Scientist: The target is a fibroblast growth factor family protein from Hexamitinae: MIELANKVQIRLRSQRSKKYLRCNKQGGVDATAGKSPDSVFMVHRINANEFKLQSCENPTQWVACSADGVISENGKGGASCVFIIKHHERDIITLSPKHELDWHIGVDEFGRVLNAKDVPHSPQAAFIIELVNAQILL

The starting minibinder is: NKRPRRILRVISRFFDLVGIENPELLELAQRHVGSGAISAKEQLDFLLQVALVIYQKASPKQRKELKKELRKAR

Folding the sequences together gives this model.
Amino acid sequence: MIELANKVQIRLRSQRSKKYLRCNKQGGVDATAGKSPDSVFMVHRINANEFKLQSCENPTQWVACSADGVISENGKGGASCVFIIKHHERDIITLSPKHELDWHIGVDEFGRVLNAKDVPHSPQAAFIIELVNAQILL
Amino acid sequence: NKRPRRILRVISRFFDLVGIENPELLELAQRHVGSGAISAKEQLDFLLQVALVIYQKASPKQRKELKKELRKAR
């Protein structure tokens, strides 16, 4: 899977925590969710590799990376919410904020989000994209 | 390969029936199917995504019809 369609709904499974990325109730982001409504994102496609991720359960919440590398839910769909998706072997993807390509969304083994500037290209940054409801149409 | 073209015809029909307000998405799907540089597997993967976008907006009756027509086109 190379490219995401605009408005497709996805989950992002962390390869480190084995859980799904979500916007949490504390205004942050973590990878502690199961296959529950809070781990579904609507993809807002800008181009082939630039995207914003909006929580389907809480549509005011958008995954963002601050100028200081803080991953949070408070970007309001603005420029800080634009991520570059990079594809690697075995369907692994990484997500970098557009404003700093050497930073990555990453989590520890407990799903706690890390400051993006401390996350190199590593297993902490590895996700697999899962299409919501794909089984129904396969 | 004719399978992506068959699926694209189903998608185009339901795109109109469901009233999807995203004409760039359908254009992109058409370009994927027409591209000699994109494998049939990659074309079908993208068409699955477009079908899911339609499915999300479709009524229960339209969802049943979409599934039926996609199975026929496979």

Colleague: All structures and binding effects here come from computer prediction, not laboratory measurement.

Scientist: Is the binder worth pursuing with arginine in place of Asn22 and glutamine in place of Leu48?

Colleague: No, predicted binding is far worse, with no reliable pose. Loop residue Asn22 only grazes the target, whereas Leu48, in helix 3, rests against target Leu131 and Leu138. Polar glutamine may suit those leucines badly, though either edit could be responsible.

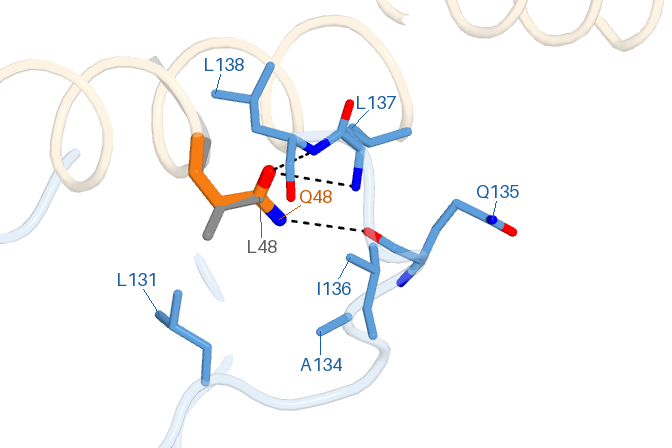
Glutamine in place of Leu48 near target Leu131 and Leu138, with the old side chain gray, the new one orange and target residues blue. In every panel, a dashed line is a polar contact in that particular model; some don't hold up in repeat predictions, and the text doesn't count them.

Scientist: Does phenylalanine in place of Leu52 make a poorer binder than the running best?

Colleague: Yes, far poorer in the model, which cannot place it confidently. Leu52, in helix 3, nestles among target Leu131, Asn133, Ala134 and Leu137. A rigid ring probably fits that space badly.

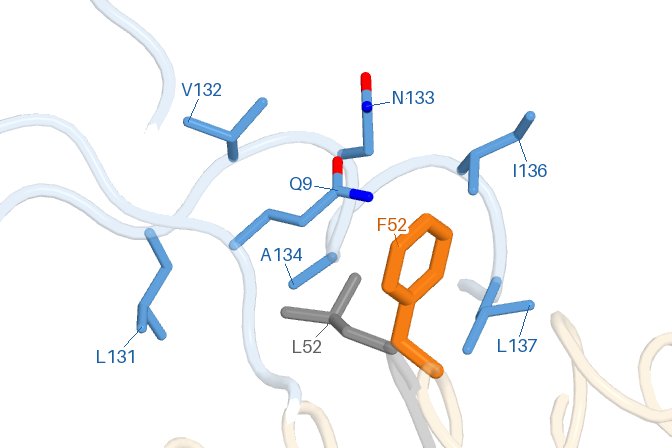
Phenylalanine in place of Leu52, with target Leu131, Asn133, Ala134 and Leu137.

Scientist: Do tyrosine in place of His32 and arginine in place of Gln56 raise, lower or preserve binding?

Colleague: They raise predicted binding, and both carry forward. In helix 2, Tyr32 keeps histidine's hydrogen bond to target Glu3 and adds packing against Ile2 and Glu3. In helix 3, the longer Arg56 still touches target Gln9, reaches Met42 and hydrogen-bonds to Lys7's backbone. Binder Leu28 loosens from target Arg45. Neither edit can take sole credit.

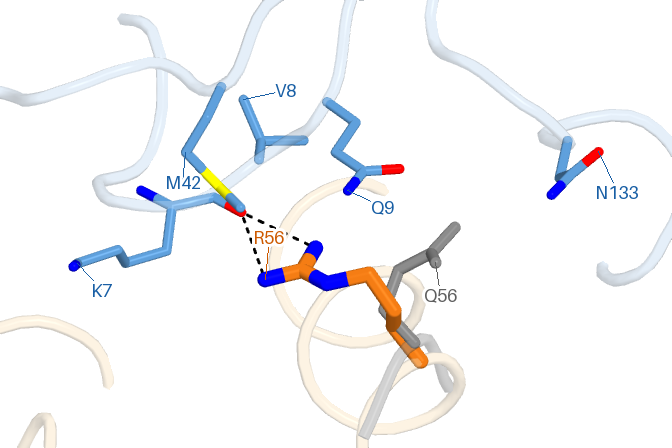
Arginine in place of Gln56, with target Lys7, Gln9 and Met42.

Scientist: Would you keep or drop phenylalanine in place of Leu48 with serine in place of Arg56?

Colleague: Drop it; predicted binding suffers greatly and the pose becomes uncertain. The ring may crowd target Leu131 and Leu138, or serine may be too short to reach Lys7 and Met42.

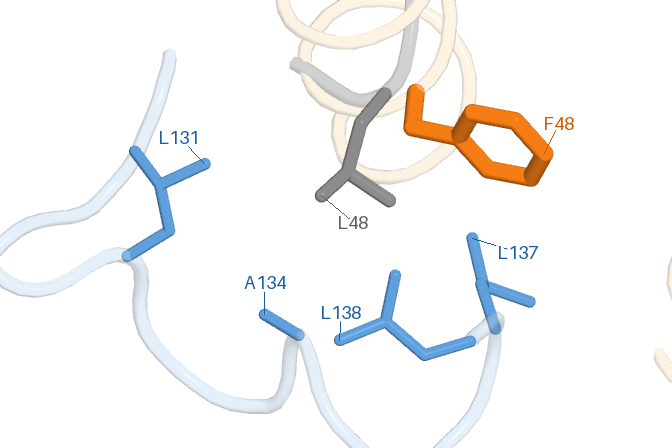
Phenylalanine in place of Leu48, laid onto the earlier pose near target Leu131 and Leu138.

Scientist: Should tyrosine in place of Val53 bind worse than the running best?

Colleague: Yes, far worse by prediction, without a dependable pose. Val53, in helix 3, lies against Lys7 and Val8 on a target strand, where there is probably little room for a ring.

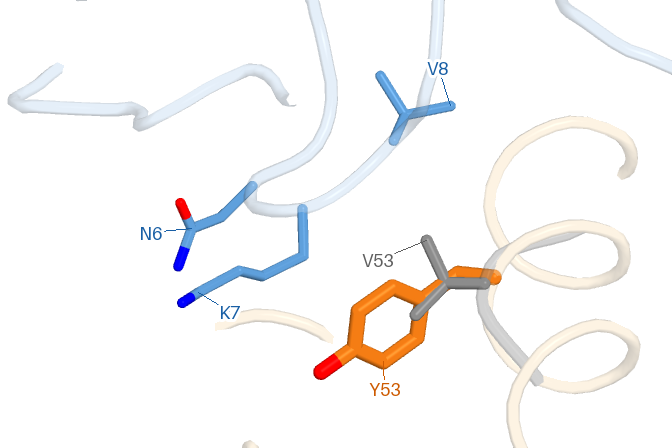
Tyrosine in place of Val53, laid onto the earlier pose near target Lys7 and Val8.

Scientist: Tyrosine in place of Leu25 and threonine in place of Gln49: keep or toss?

Colleague: Toss; modelled binding worsens sharply, and no convincing pose emerges. Leu25, in helix 2, touches target Ala5. Gln49, in helix 3, hydrogen-bonds to the backbone of target Glu3 and Ala5 amid Met1, Leu4, Val8 and Leu131. Threonine probably cannot reach that backbone, though tyrosine's bulk may also hurt.

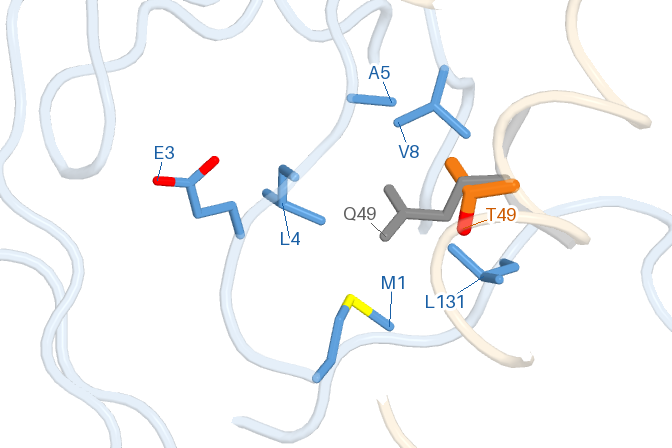
Threonine in place of Gln49, laid onto the earlier pose near target Glu3, Leu4 and Ala5.

Scientist: Is phenylalanine in place of Leu28 with methionine in place of Gln49 worth pursuing?

Colleague: No, it is expected to bind far worse, and its placement is uncertain. Leu28, in helix 2, only skims target Glu3 and Arg45. Methionine has roughly glutamine's length but lacks its hydrogen-bonding amide, a plausible cause that isn't isolated here.

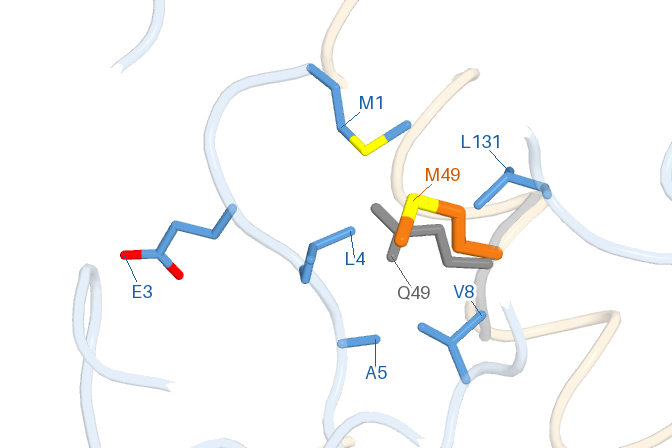
Methionine in place of Gln49, laid onto the earlier pose near target Glu3, Ala5 and Val8.

Scientist: Do lysine in place of Leu28 and asparagine in place of Arg56 make a poorer binder?

Colleague: Yes, a poorer one in the prediction. Lys28 gains a salt bridge to target Glu3 but sits near the like-charged Arg45. Asn56 keeps target Gln9 and hydrogen-bonds to Asn133, yet loses Lys7 and Met42. Binder Tyr32, Glu42 and Leu48 also lose packing, so the costs seem to outweigh the new bonds.

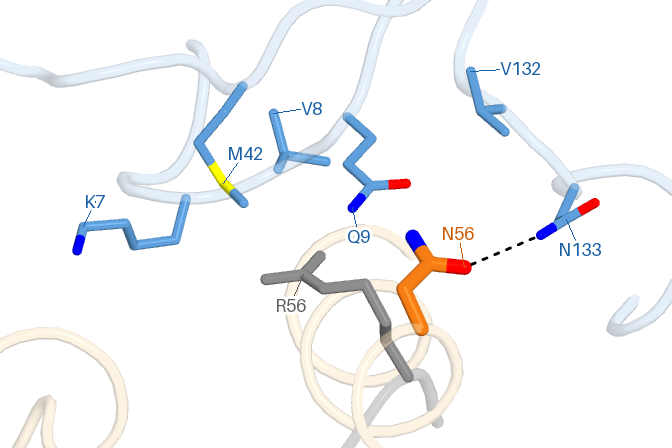
Asparagine in place of Arg56, with target Lys7, Gln9, Met42 and Asn133.

Scientist: Which way does binding move with asparagine in place of Glu42 and lysine in place of Arg56?

Colleague: Far down, says the model, which finds no trustworthy pose. Glu42, in helix 3, leans on target Ile2, and asparagine is shorter. Lysine retains arginine's charge but not its broad hydrogen-bonding tip. Either difference could matter.

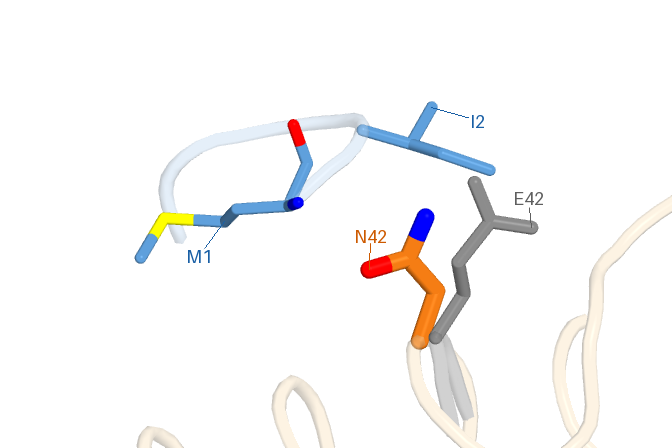
Asparagine in place of Glu42, laid onto the earlier pose near target Met1 and Ile2.

Scientist: Would you keep or drop aspartate in place of Asn22?

Colleague: Drop it; computed binding suffers badly, and the pose is unreliable. Asn22 merely brushes target Asn6 and Lys7, so the contacts don't explain this.

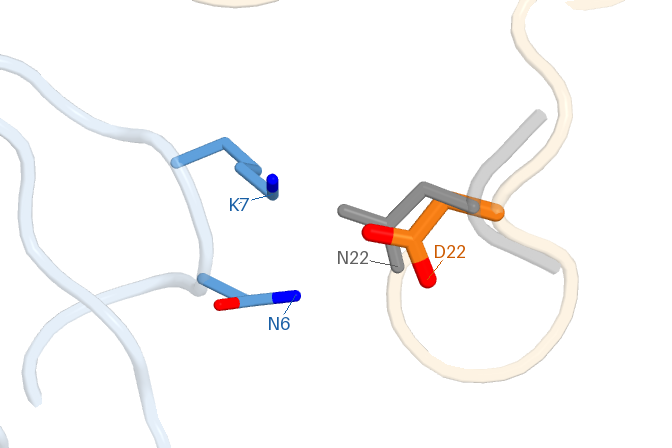
Aspartate in place of Asn22, laid onto the earlier pose near target Asn6 and Lys7.

Scientist: Should serine in place of Tyr32 with arginine in place of Lys67 bind worse than the running best?

Colleague: Yes, the prediction is far worse, with no settled pose. Small serine would probably forfeit tyrosine's hold on target Ile2 and Glu3. But Lys67, in helix 4, touches target Leu137, and arginine might disturb that.

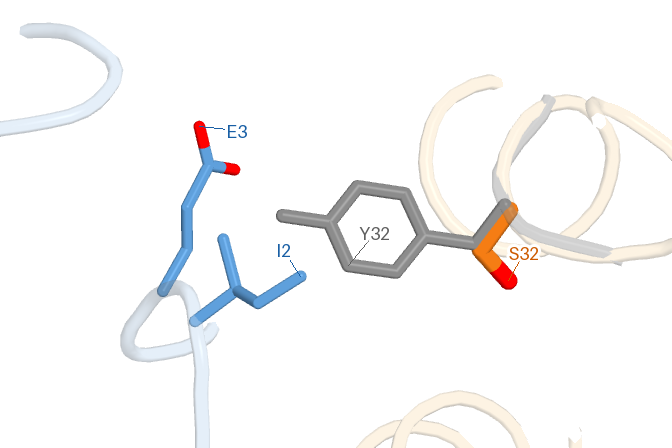
Serine in place of Tyr32, laid onto the earlier pose near target Ile2 and Glu3.

Scientist: Proline in place of Glu42 and methionine in place of Leu52: keep or toss?

Colleague: Toss; expected binding falls steeply. Pro42 hardly reaches target Ile2 and may distort its own helix. Met52 retains target Asn133, Ala134 and Leu137 but loses Leu131, hinting that leucine's branched shape matters.

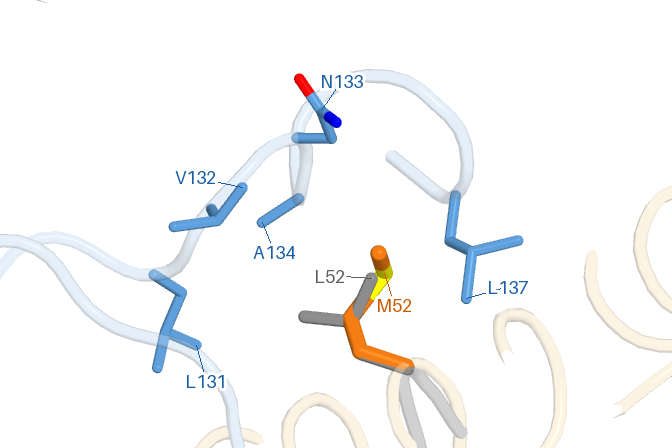
Methionine in place of Leu52, with target Leu131, Asn133, Ala134 and Leu137.

Scientist: Is alanine in place of Gln49 with asparagine in place of Arg56 worth pursuing?

Colleague: No, modelled binding is far worse, with no credible pose. Alanine's side chain cannot hydrogen-bond to target Glu3 or Ala5. The earlier Asn56 variant kept a pose, which points toward Gln49, though that variant also carried Lys28.

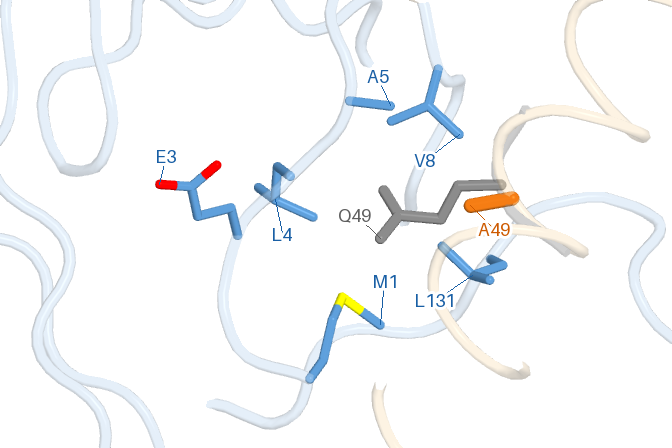
Alanine in place of Gln49, laid onto the earlier pose near target Glu3, Ala5 and Leu131.

Scientist: Does tyrosine in place of Asp45 make a poorer binder?

Colleague: No, it is predicted to bind better, and it carries forward. Asp45, in helix 3, scarcely meets target Met1. Tyrosine lies against target Ile2 and Leu131, plausibly covering greasy surface that a short, charged side chain cannot.

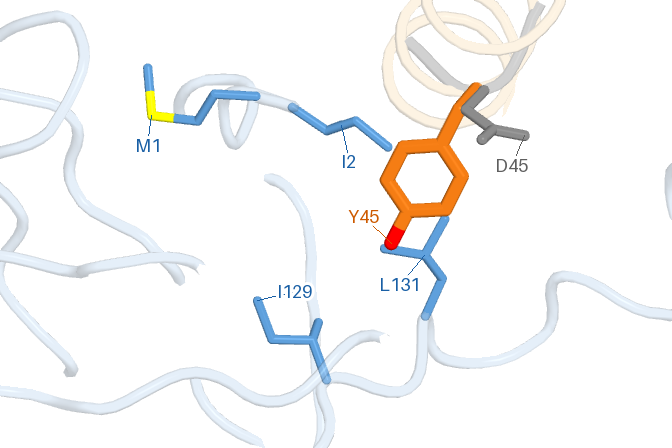
Tyrosine in place of Asp45, with target Met1, Ile2 and Leu131.

Scientist: Does serine in place of Leu52 raise, lower or preserve binding?

Colleague: It lowers predicted binding greatly. Leucine's packing gives way to glancing contacts with target Val8, Val132 and Leu137. Small, polar serine apparently leaves the site underfilled.

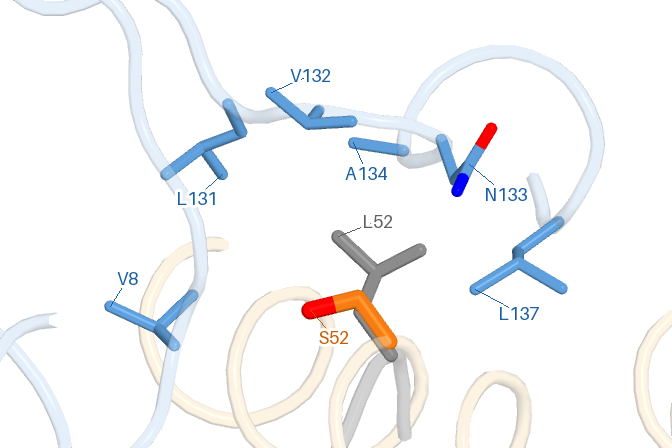
Serine in place of Leu52, with target Val8, Leu131, Val132 and Leu137.

Scientist: Would you keep or drop aspartate in place of Asn22 with asparagine in place of Leu25?

Colleague: Keep both; predicted binding improves. Asn25 preserves leucine's contact with target Ala5, adds Asn6 and hydrogen-bonds to its backbone. Asp22 only grazes Asn6. Since Asp22 alone fared badly, Asn25 is the likelier contributor, although Tyr45 is now present too.

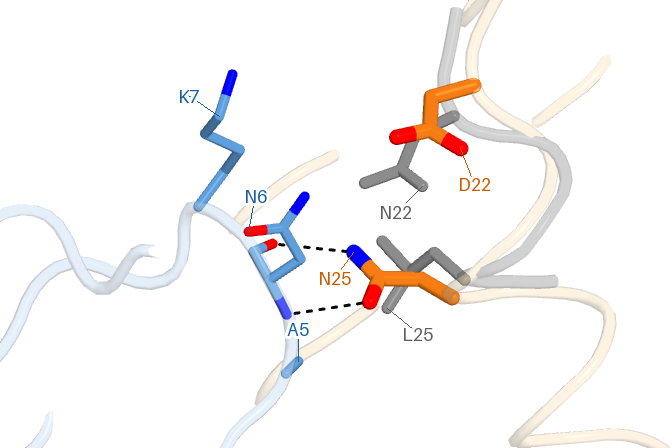
Asparagine in place of Leu25 and aspartate in place of Asn22, with target Ala5, Asn6 and Lys7.

Scientist: Should aspartate in place of Tyr45 with glutamine in place of Arg56 bind worse than the running best?

Colleague: No, it is predicted to bind about the same, so the running best stands. Asp45 trades target Ile2 and Leu131 for Met1, while binder Ile38 picks up Ile2 and binder Glu42 loses a hydrogen bond to Met1. Gln56 loses target Met42 but hydrogen-bonds to the backbone of Lys7 and Gln9. These shifts may offset one another.

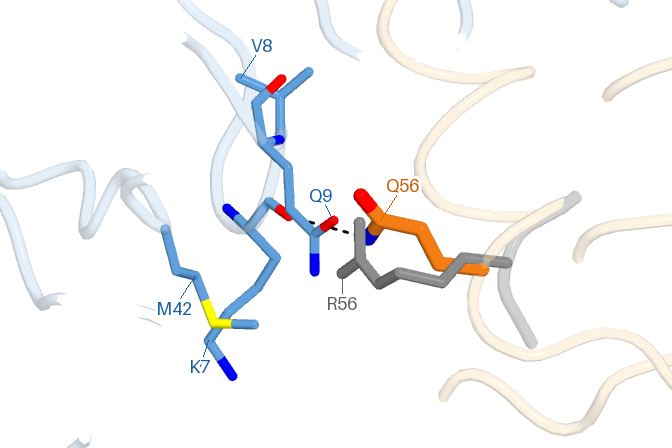
Glutamine in place of Arg56, with target Lys7, Gln9 and Met42.

Scientist: Which design is best overall, then?

Colleague: The one with Asp22, Asn25, Tyr32, Tyr45 and Arg56, predicted to bind far better than the start, with a confident interface: NKRPRRILRVISRFFDLVGIEDPENLELAQRYVGSGAISAKEQLYFLLQVALVIYRKASPKQRKELKKELRKAR

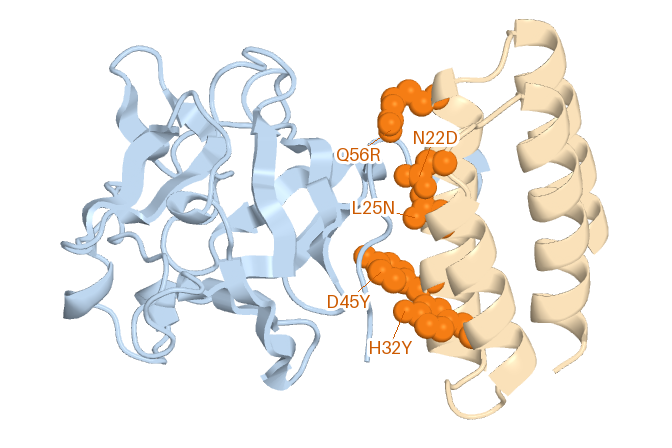
The final complex, with the target pale blue, the binder pale orange and side chains that differ from the start as orange spheres.

Scientist: What does this target want from a binder?

Colleague: The predictions favor an interface centered on binder helix 3. Leu48 and Leu52 supply medium-sized nonpolar side chains for the patch around target Leu131, compact Val53 meets Lys7 and Val8, and Gln49 offers an amide to the backbone of Glu3 and Ala5. Binder Tyr55, Lys67 and Leu70 cover target Leu137, though none was changed on its own.

Around that core, they favor hydrogen-bonding side chains: asparagine at binder position 25 for target Asn6, tyrosine at 32 for Glu3, and arginine or glutamine at 56 for Lys7. Tyrosine at 45 helps on its own but appears dispensable alongside Gln56.

They disfavor rings at 52 and 53, and serine at 52. On evidence from paired edits only, they also caution against replacing Leu48 or Gln49, shortening position 56 below glutamine's length, or putting positive charge near target Arg45.